# Antibody substitutions against an LTD domain-containing protein

The target is an LTD domain-containing protein from Streptosporangiaceae.

Target sequence: MFSRLLASAVVTSAVLVPFAQPAAAAAPSVQITRIYYDSPGTDTRSNTVINREYVTIKNTNRVNINIGGWVLVDRSNHRYVFRAGQIIGAGKSLTIRTGKGTNTSTTLYQGRGWYVWNNDKDTAYLRKSNGALADYCSYNSTRTSYKNC

Starting antibody Fv, numbered sequentially along each chain: VH: EVQLQESGPSLVKPSQTLSLTCSVTGDSITSDWWSWIRKFPGNKLEYMGYIRSRRKSFYHPSLKSRISITRDTSKNQYYLQLNSVTTEDTATYYCASKSLEVWGAGTTVTVSS VL: DIVLTQSPATLSVTPGDSVSLSCRASQSVNSYLHWYQQKSHESPRLLIKYASTLQSGIPSRFSGSGSGTDFTLSINSVETEDFGMYFCQQDLDVPFTFGGGTKLEIK

In silico complex, binder last:
């Protein structure tokens, strides 16, 4: 009898779930959406070139989220701690650039005088202030300078 | 477990080139940045530089004219070359991960006539 | 270059004492300051990352504090295995630099 073959529709529904969305677990309220990991050209001390390296996060929740004390960190324990009282507005994004600059409503700066992200393979982890994982995004390519997560 | 091991000569004459190898096991050298650090007599540590892609390196400004750090991904090794050494280059040389969390055992190099 | 000045240069103590080691940066390094221990004939060992984060496998008697320019490594109740050199290190800006070290020795 072929009634067990009709269960293939369940597999089709799983395929329709867009990319790594955690449908079985609560979706991350703040997600990593892009990592730009390979500044063009050779590594220089130019702050402009260092700042081409960045990570973008998005608040997908319908309310503002206080992310003070949250941590953005790579595989090698290079971390950025969001300052106390840092808000990411409902549906808004923040870009965290590696180099120096003055923070704005859309852009934060790690303040480093050198690069953090590996050019070929790394993972960005976003952790809440209590250490819980909020999101992560991995890349493993030398063909591009960024990954959309 | 990531492990690093330095190898190379323990004695180099002044004006020659110091060449060291770091062998990495337990991870691919493409997964991290890889550094060279040296400790002088008297316990002074100096960060010499790193390699992260075949075209991207950082070198300490005081060494920039004499230093080269390269890698061979097929051998999972990276290398230090330091040209035109003097007795002031006598030190223990370490390889380490970019975060300086994992270090090799170190190799002592004496520069002497 | 960012200069890291460690004090004292030598600290002589009896096991069981509690101690504090100082590291001062010539300009702000925010929290991008790290502490290492190096015993005789060993490679450096990471103790503390980002001023205050104790590394896995490091005894809880070690702690770090500070931000900006002034940093402290504290050892509560020194044990005989703790004697050796202690270095601070910054990775905010290149060249990355180490402090001159503090030698912790038995009185």

All structures and binding effects here are computed rather than measured, so they may be mistaken.

## Step 1

Q: Heavy Lys56 forms salt bridges with target Asp38 and Asp43, and heavy Lys98 with target Asp74 and Asp122. What follows from changing heavy lysine 56 to arginine and heavy lysine 98 to glycine?

A: A large predicted loss, with no reliable model of the complex. Glycine probably leaves two aspartates without a partner, though either substitution could be responsible.

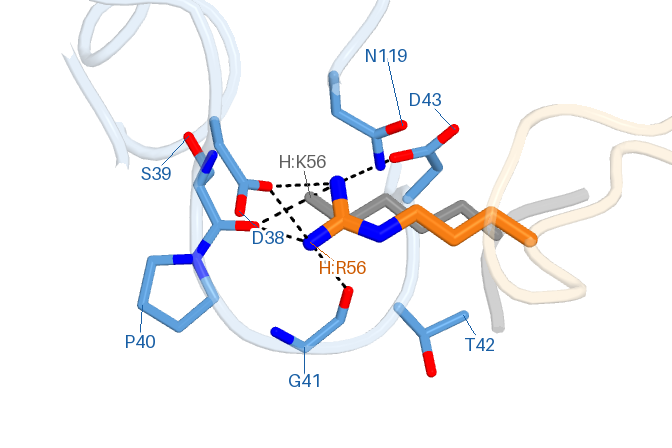
Heavy lysine 56 (gray) to arginine (orange), with target residues including Asp38 and Asp43 in blue. Dashes in these pictures mark polar contacts in a single prediction; a bond that most other predictions lack is treated as absent in the text.

## Step 2

Q: Light Leu92 makes a backbone-to-backbone hydrogen bond with target Gly113. How does leucine 92 to alanine fare?

A: It brings a predicted gain and becomes the parent. The bond survives, light Asn30 adds one to the target Gly111 backbone, and light Tyr32 settles against target Gln110, while a few contacts elsewhere lapse. A smaller side chain may let the neighboring loop sit closer.

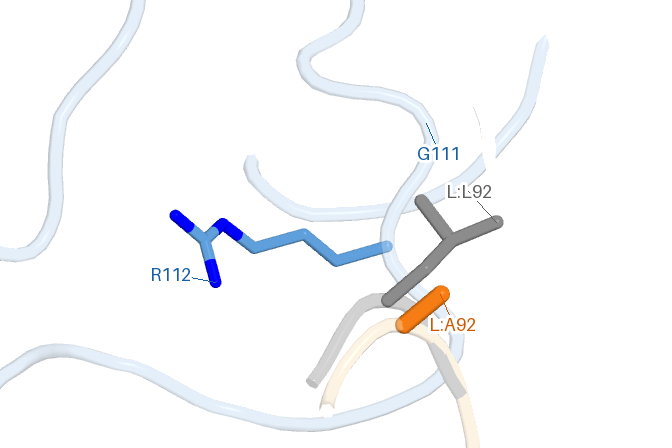
Light leucine 92 to alanine, beside target Gly111 and Arg112.

## Step 3

Q: Heavy Arg54 rests against target Thr142, and light Ala92 bonds through its backbone to target Gly113. What comes of heavy arginine 54 to leucine with light alanine 92 to histidine?

A: The predicted loss is large, and the antibody's placement becomes uncertain. Histidine may crowd the backbone contact, or leucine may suit its polar surroundings poorly.

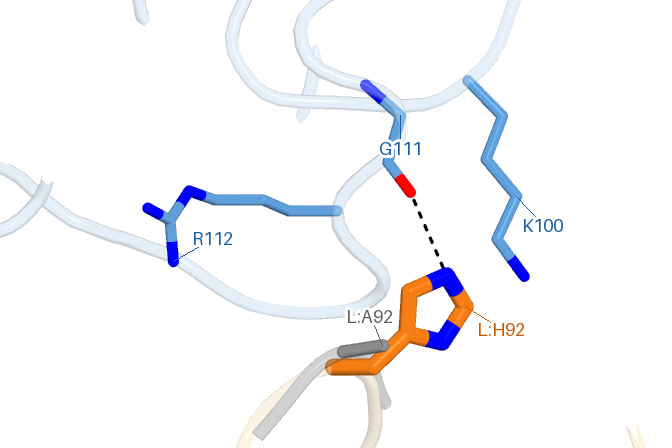
Light alanine 92 to histidine, near target Lys100, Gly111 and Arg112.

## Step 4

Q: Light Asp93 forms a salt bridge with target Lys100 and lies against target Gly113. What does aspartate 93 to serine do?

A: It causes a large predicted loss, leaving no dependable binding arrangement. Neutral serine cannot balance the lysine's charge, which suggests that this salt bridge helps anchor the light chain.

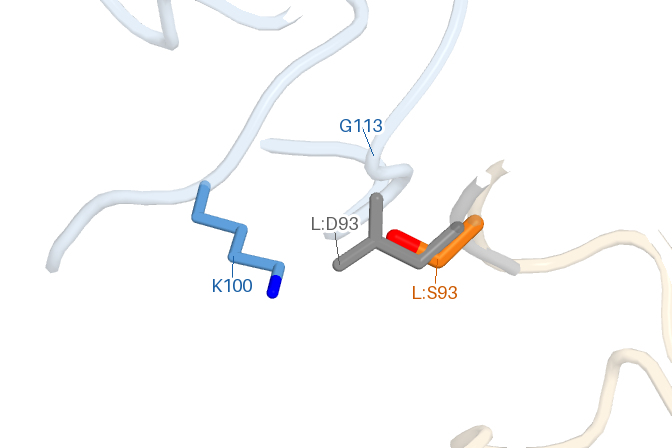
Light aspartate 93 to serine, with target Lys100 and Gly113.

## Step 5

Q: Light Tyr32 lies against target Gln110 and Arg112 and hydrogen-bonds to the former's backbone. What is expected from tyrosine 32 to aspartate?

A: A large predicted loss, without a trustworthy structure. Despite the nearby arginine, a short acid probably cannot replace the ring's broad surface and the hydroxyl's reach.

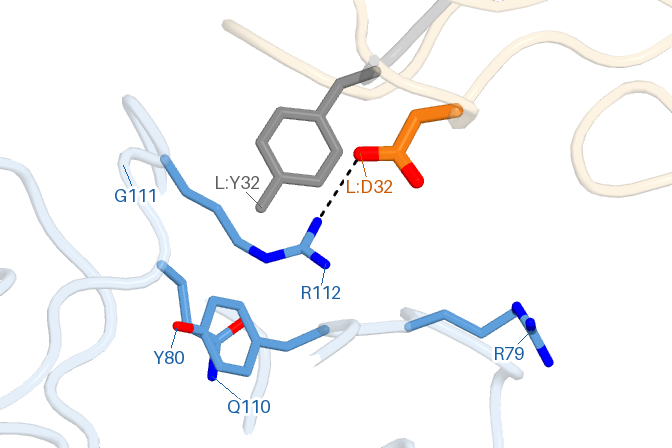
Light tyrosine 32 to aspartate, near target Gln110 and Arg112.

## Step 6

Q: Heavy Arg52 pairs with target Asp43 and Glu53 and hydrogen-bonds to target Trp117 and Asn119, while heavy Phe58 leans on target Trp114. How do arginine 52 to methionine and phenylalanine 58 to leucine fare together?

A: They yield a predicted gain, and both pass into the parent. Heavy Met52 meets target Asn118, and heavy Leu58 keeps the tryptophan contact. Heavy Lys56 now engages target Glu53 and Asn119, perhaps compensating for the missing arginine. Neither substitution can be credited alone.

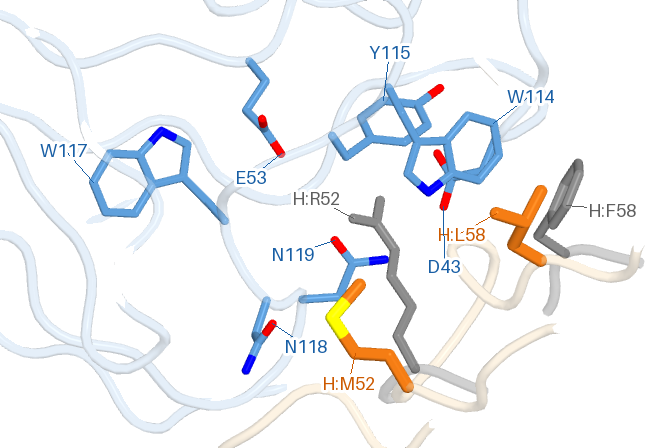
Heavy arginine 52 to methionine and phenylalanine 58 to leucine, with target Glu53, Trp114 and Asn118.

## Step 7

Q: Heavy Lys56 forms a salt bridge with target Glu53, and light Tyr32 contacts target Gln110 and Arg112. What about heavy lysine 56 to isoleucine with light tyrosine 32 to methionine?

A: The pair gives a large predicted loss, and the complex cannot be modelled with confidence. Both replacements are nonpolar, so the removal of polar bonds at either site could explain it.

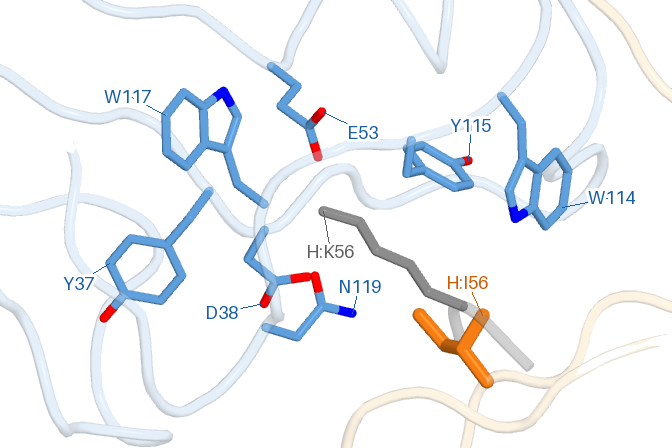
Heavy lysine 56 to isoleucine, near target Tyr37, Glu53 and Asn119.

## Step 8

Q: Heavy Arg54 now pairs with target Asp38, bonds to the target Asn119 backbone and touches target Thr142. What does arginine 54 to lysine do?

A: Predicted binding is essentially unchanged, and the parent stays. Lysine only grazes target Asn119 and Thr142, so the arginine's specific contacts may matter less than they appear to.

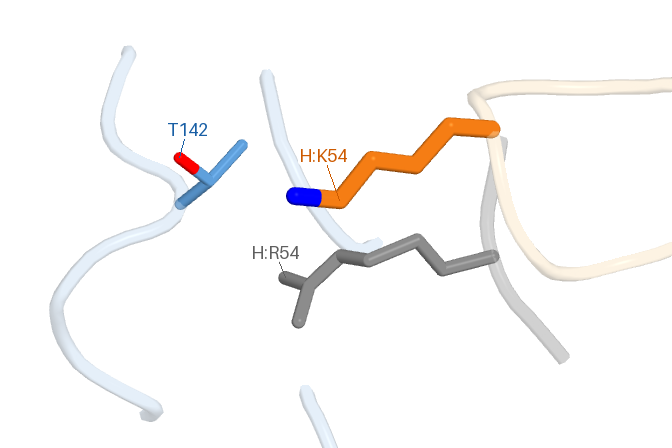
Heavy arginine 54 to lysine near target Thr142, with the parent overlaid on the new pose.

## Step 9

Q: Besides pairing with target Glu53, heavy Lys56 hydrogen-bonds to target Tyr37 and Asn119. What happens with lysine 56 to asparagine?

A: A large predicted loss follows, with no convincing placement of the antibody. The site seems to need lysine's reach and positive charge. The earlier arginine and isoleucine variants also fit a preference for lysine, although each carries a second substitution.

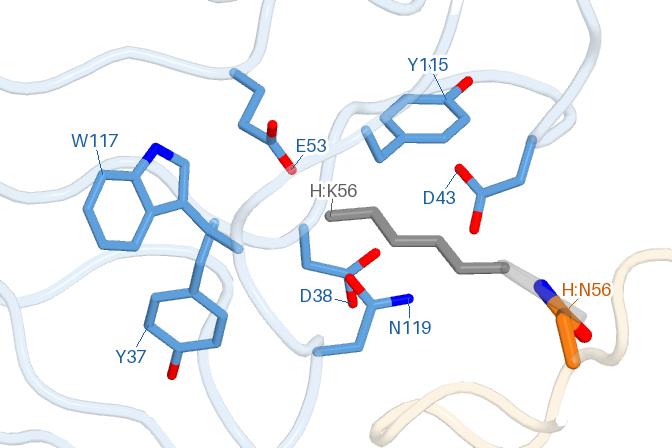
Heavy lysine 56 to asparagine, overlaid on the parent's pose, near target Tyr37, Glu53 and Asn119.

## Step 10

Q: Heavy Ser57 only brushes target Trp114. How does serine 57 to glutamate fare?

A: The result is a predicted loss. Glutamate makes the same glancing contact, while elsewhere heavy Asp27 loses its salt bridge with target Arg75 and heavy Glu101 its packing against target Asn77. The local contacts offer no explanation.

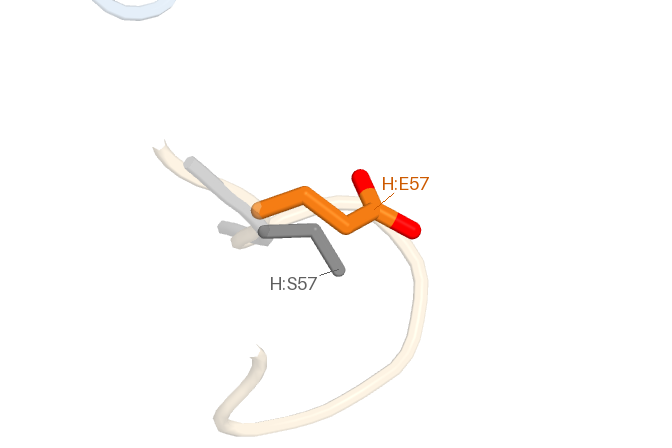
Heavy serine 57 to glutamate, with no target residue close enough to draw.

## Step 11

Q: Heavy Ser99 hydrogen-bonds to target Ser76 and His78, and light Tyr50 to target Asn77, Arg79 and Arg112. What follows from heavy serine 99 to proline with light tyrosine 50 to methionine?

A: Together they produce a large predicted loss. Both new residues touch the target without hydrogen-bonding, the antibody shifts, and light Thr53 loses its bond to target Arg79. This polar patch probably needs more than nonpolar contact, though the two effects cannot be separated.

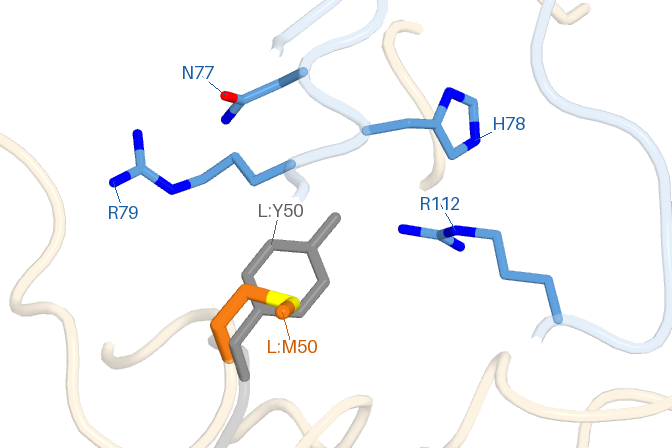
Light tyrosine 50 to methionine, with target Asn77, His78, Arg79 and Arg112.

## Step 12

Q: Light Ser31 has no consistent contact with the target. What does serine 31 to glutamate do?

A: It delivers a large predicted gain and joins the parent. Glutamate makes no lasting contact either. Elsewhere, heavy Thr30 bonds to target Lys121, and heavy Trp33 trades target Trp114 and Tyr115 for a hydrogen bond and packing with target Asp120. Longer-range attraction to basic target residues such as Arg112 is plausible, but direct contacts do not establish the cause.

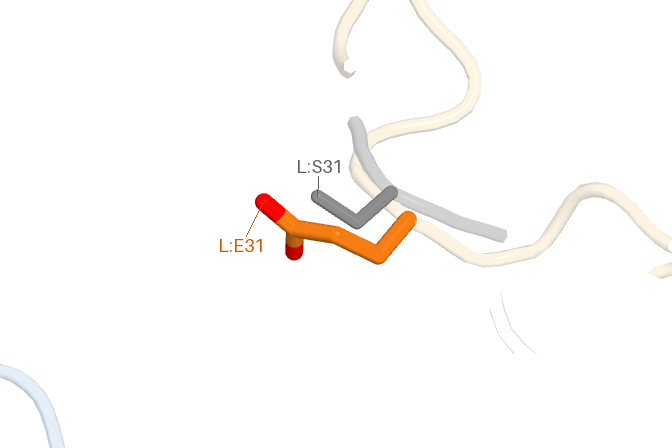
Light serine 31 to glutamate, with no target residue close enough to draw.

## Step 13

Q: Heavy Leu58 sits against target Trp114. What is expected from leucine 58 to tyrosine?

A: A predicted loss. Tyrosine keeps that contact, but heavy Thr30 and Trp33 release target Lys121 and Asp120. A ring may fit less comfortably than leucine here, which would agree with the replacement of phenylalanine in step 6.

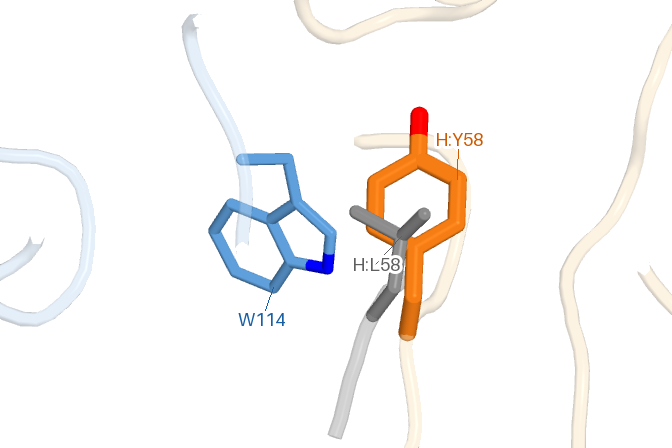
Heavy leucine 58 to tyrosine, beside target Trp114.

## Step 14

Q: Heavy Ser31 lightly touches target Lys121. What happens with serine 31 to aspartate?

A: The variant shows a predicted loss. Aspartate forms salt bridges with target Arg75 and Lys121, yet neighboring heavy Thr30 and Trp33 lose their hydrogen bonds to target Lys121 and Asp120. The new charge pairs may not repay that rearrangement.

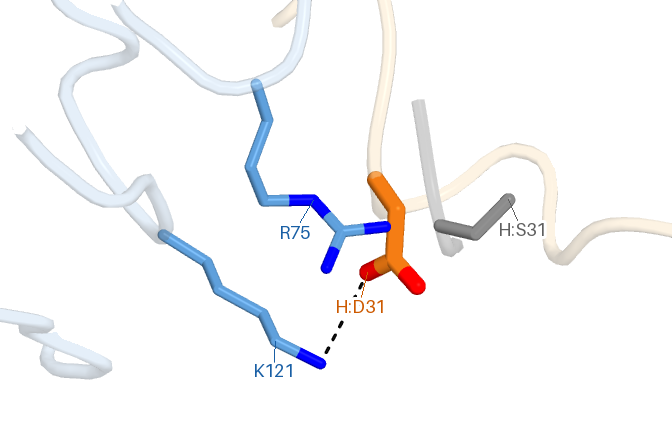
Heavy serine 31 to aspartate, with target Arg75 and Lys121.

## Step 15

Q: Light Tyr32 still bonds to the target Gln110 backbone and lies against that residue and target Arg112. How does tyrosine 32 to histidine fare?

A: The predicted loss is large. Histidine keeps the bond and the arginine contact but no longer packs against the glutamine, and the heavy Thr30 and Trp33 bonds lapse again. Taken with the aspartate and methionine variants, this suggests that the site favors tyrosine's larger ring and polar tip.

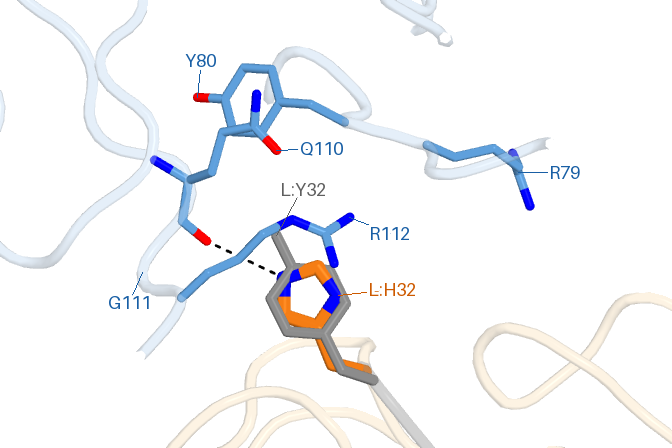
Light tyrosine 32 to histidine, near target Gln110 and Arg112.

## What this target wants

The best design comes from step 12 and shows a large predicted gain over the start. It carries heavy Met52 and Leu58 with light Glu31 and Ala92.

Final sequence: VH: EVQLQESGPSLVKPSQTLSLTCSVTGDSITSDWWSWIRKFPGNKLEYMGYIMSRRKSLYHPSLKSRISITRDTSKNQYYLQLNSVTTEDTATYYCASKSLEVWGAGTTVTVSS VL: DIVLTQSPATLSVTPGDSVSLSCRASQSVNEYLHWYQQKSHESPRLLIKYASTLQSGIPSRFSGSGSGTDFTLSINSVETEDFGMYFCQQDADVPFTFGGGTKLEIK

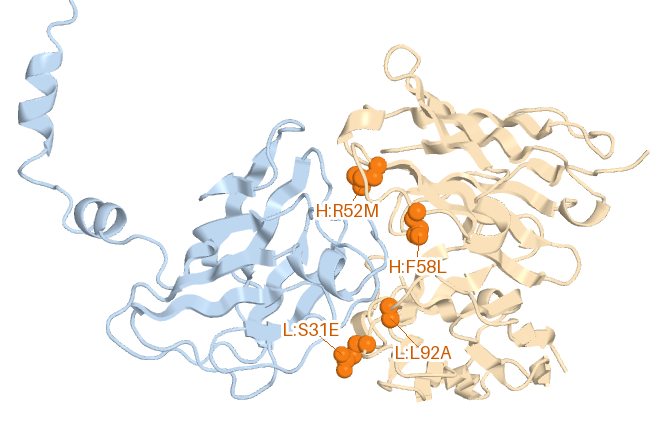
The final complex, with the target pale blue, the antibody pale orange and the substituted side chains as orange spheres.

The predictions favor two charged anchors: heavy Lys56 facing target Glu53, and light Asp93 facing target Lys100. They also favor light Tyr32 against target Gln110 and Arg112, a small residue at light 92 and glutamate at light 31. Near target Trp114, leucine is preferred to tyrosine at heavy 58. Support for methionine at heavy 52, and for hydrogen-bonding side chains at heavy 99 and light 50, rests only on paired substitutions. Heavy 54 accepts either arginine or lysine.

The predictions argue against neutralizing the anchors, replacing light Tyr32, or placing acids at heavy 31 or 57. Even a new salt bridge can come with a predicted loss, so each substitution is best judged across the whole interface.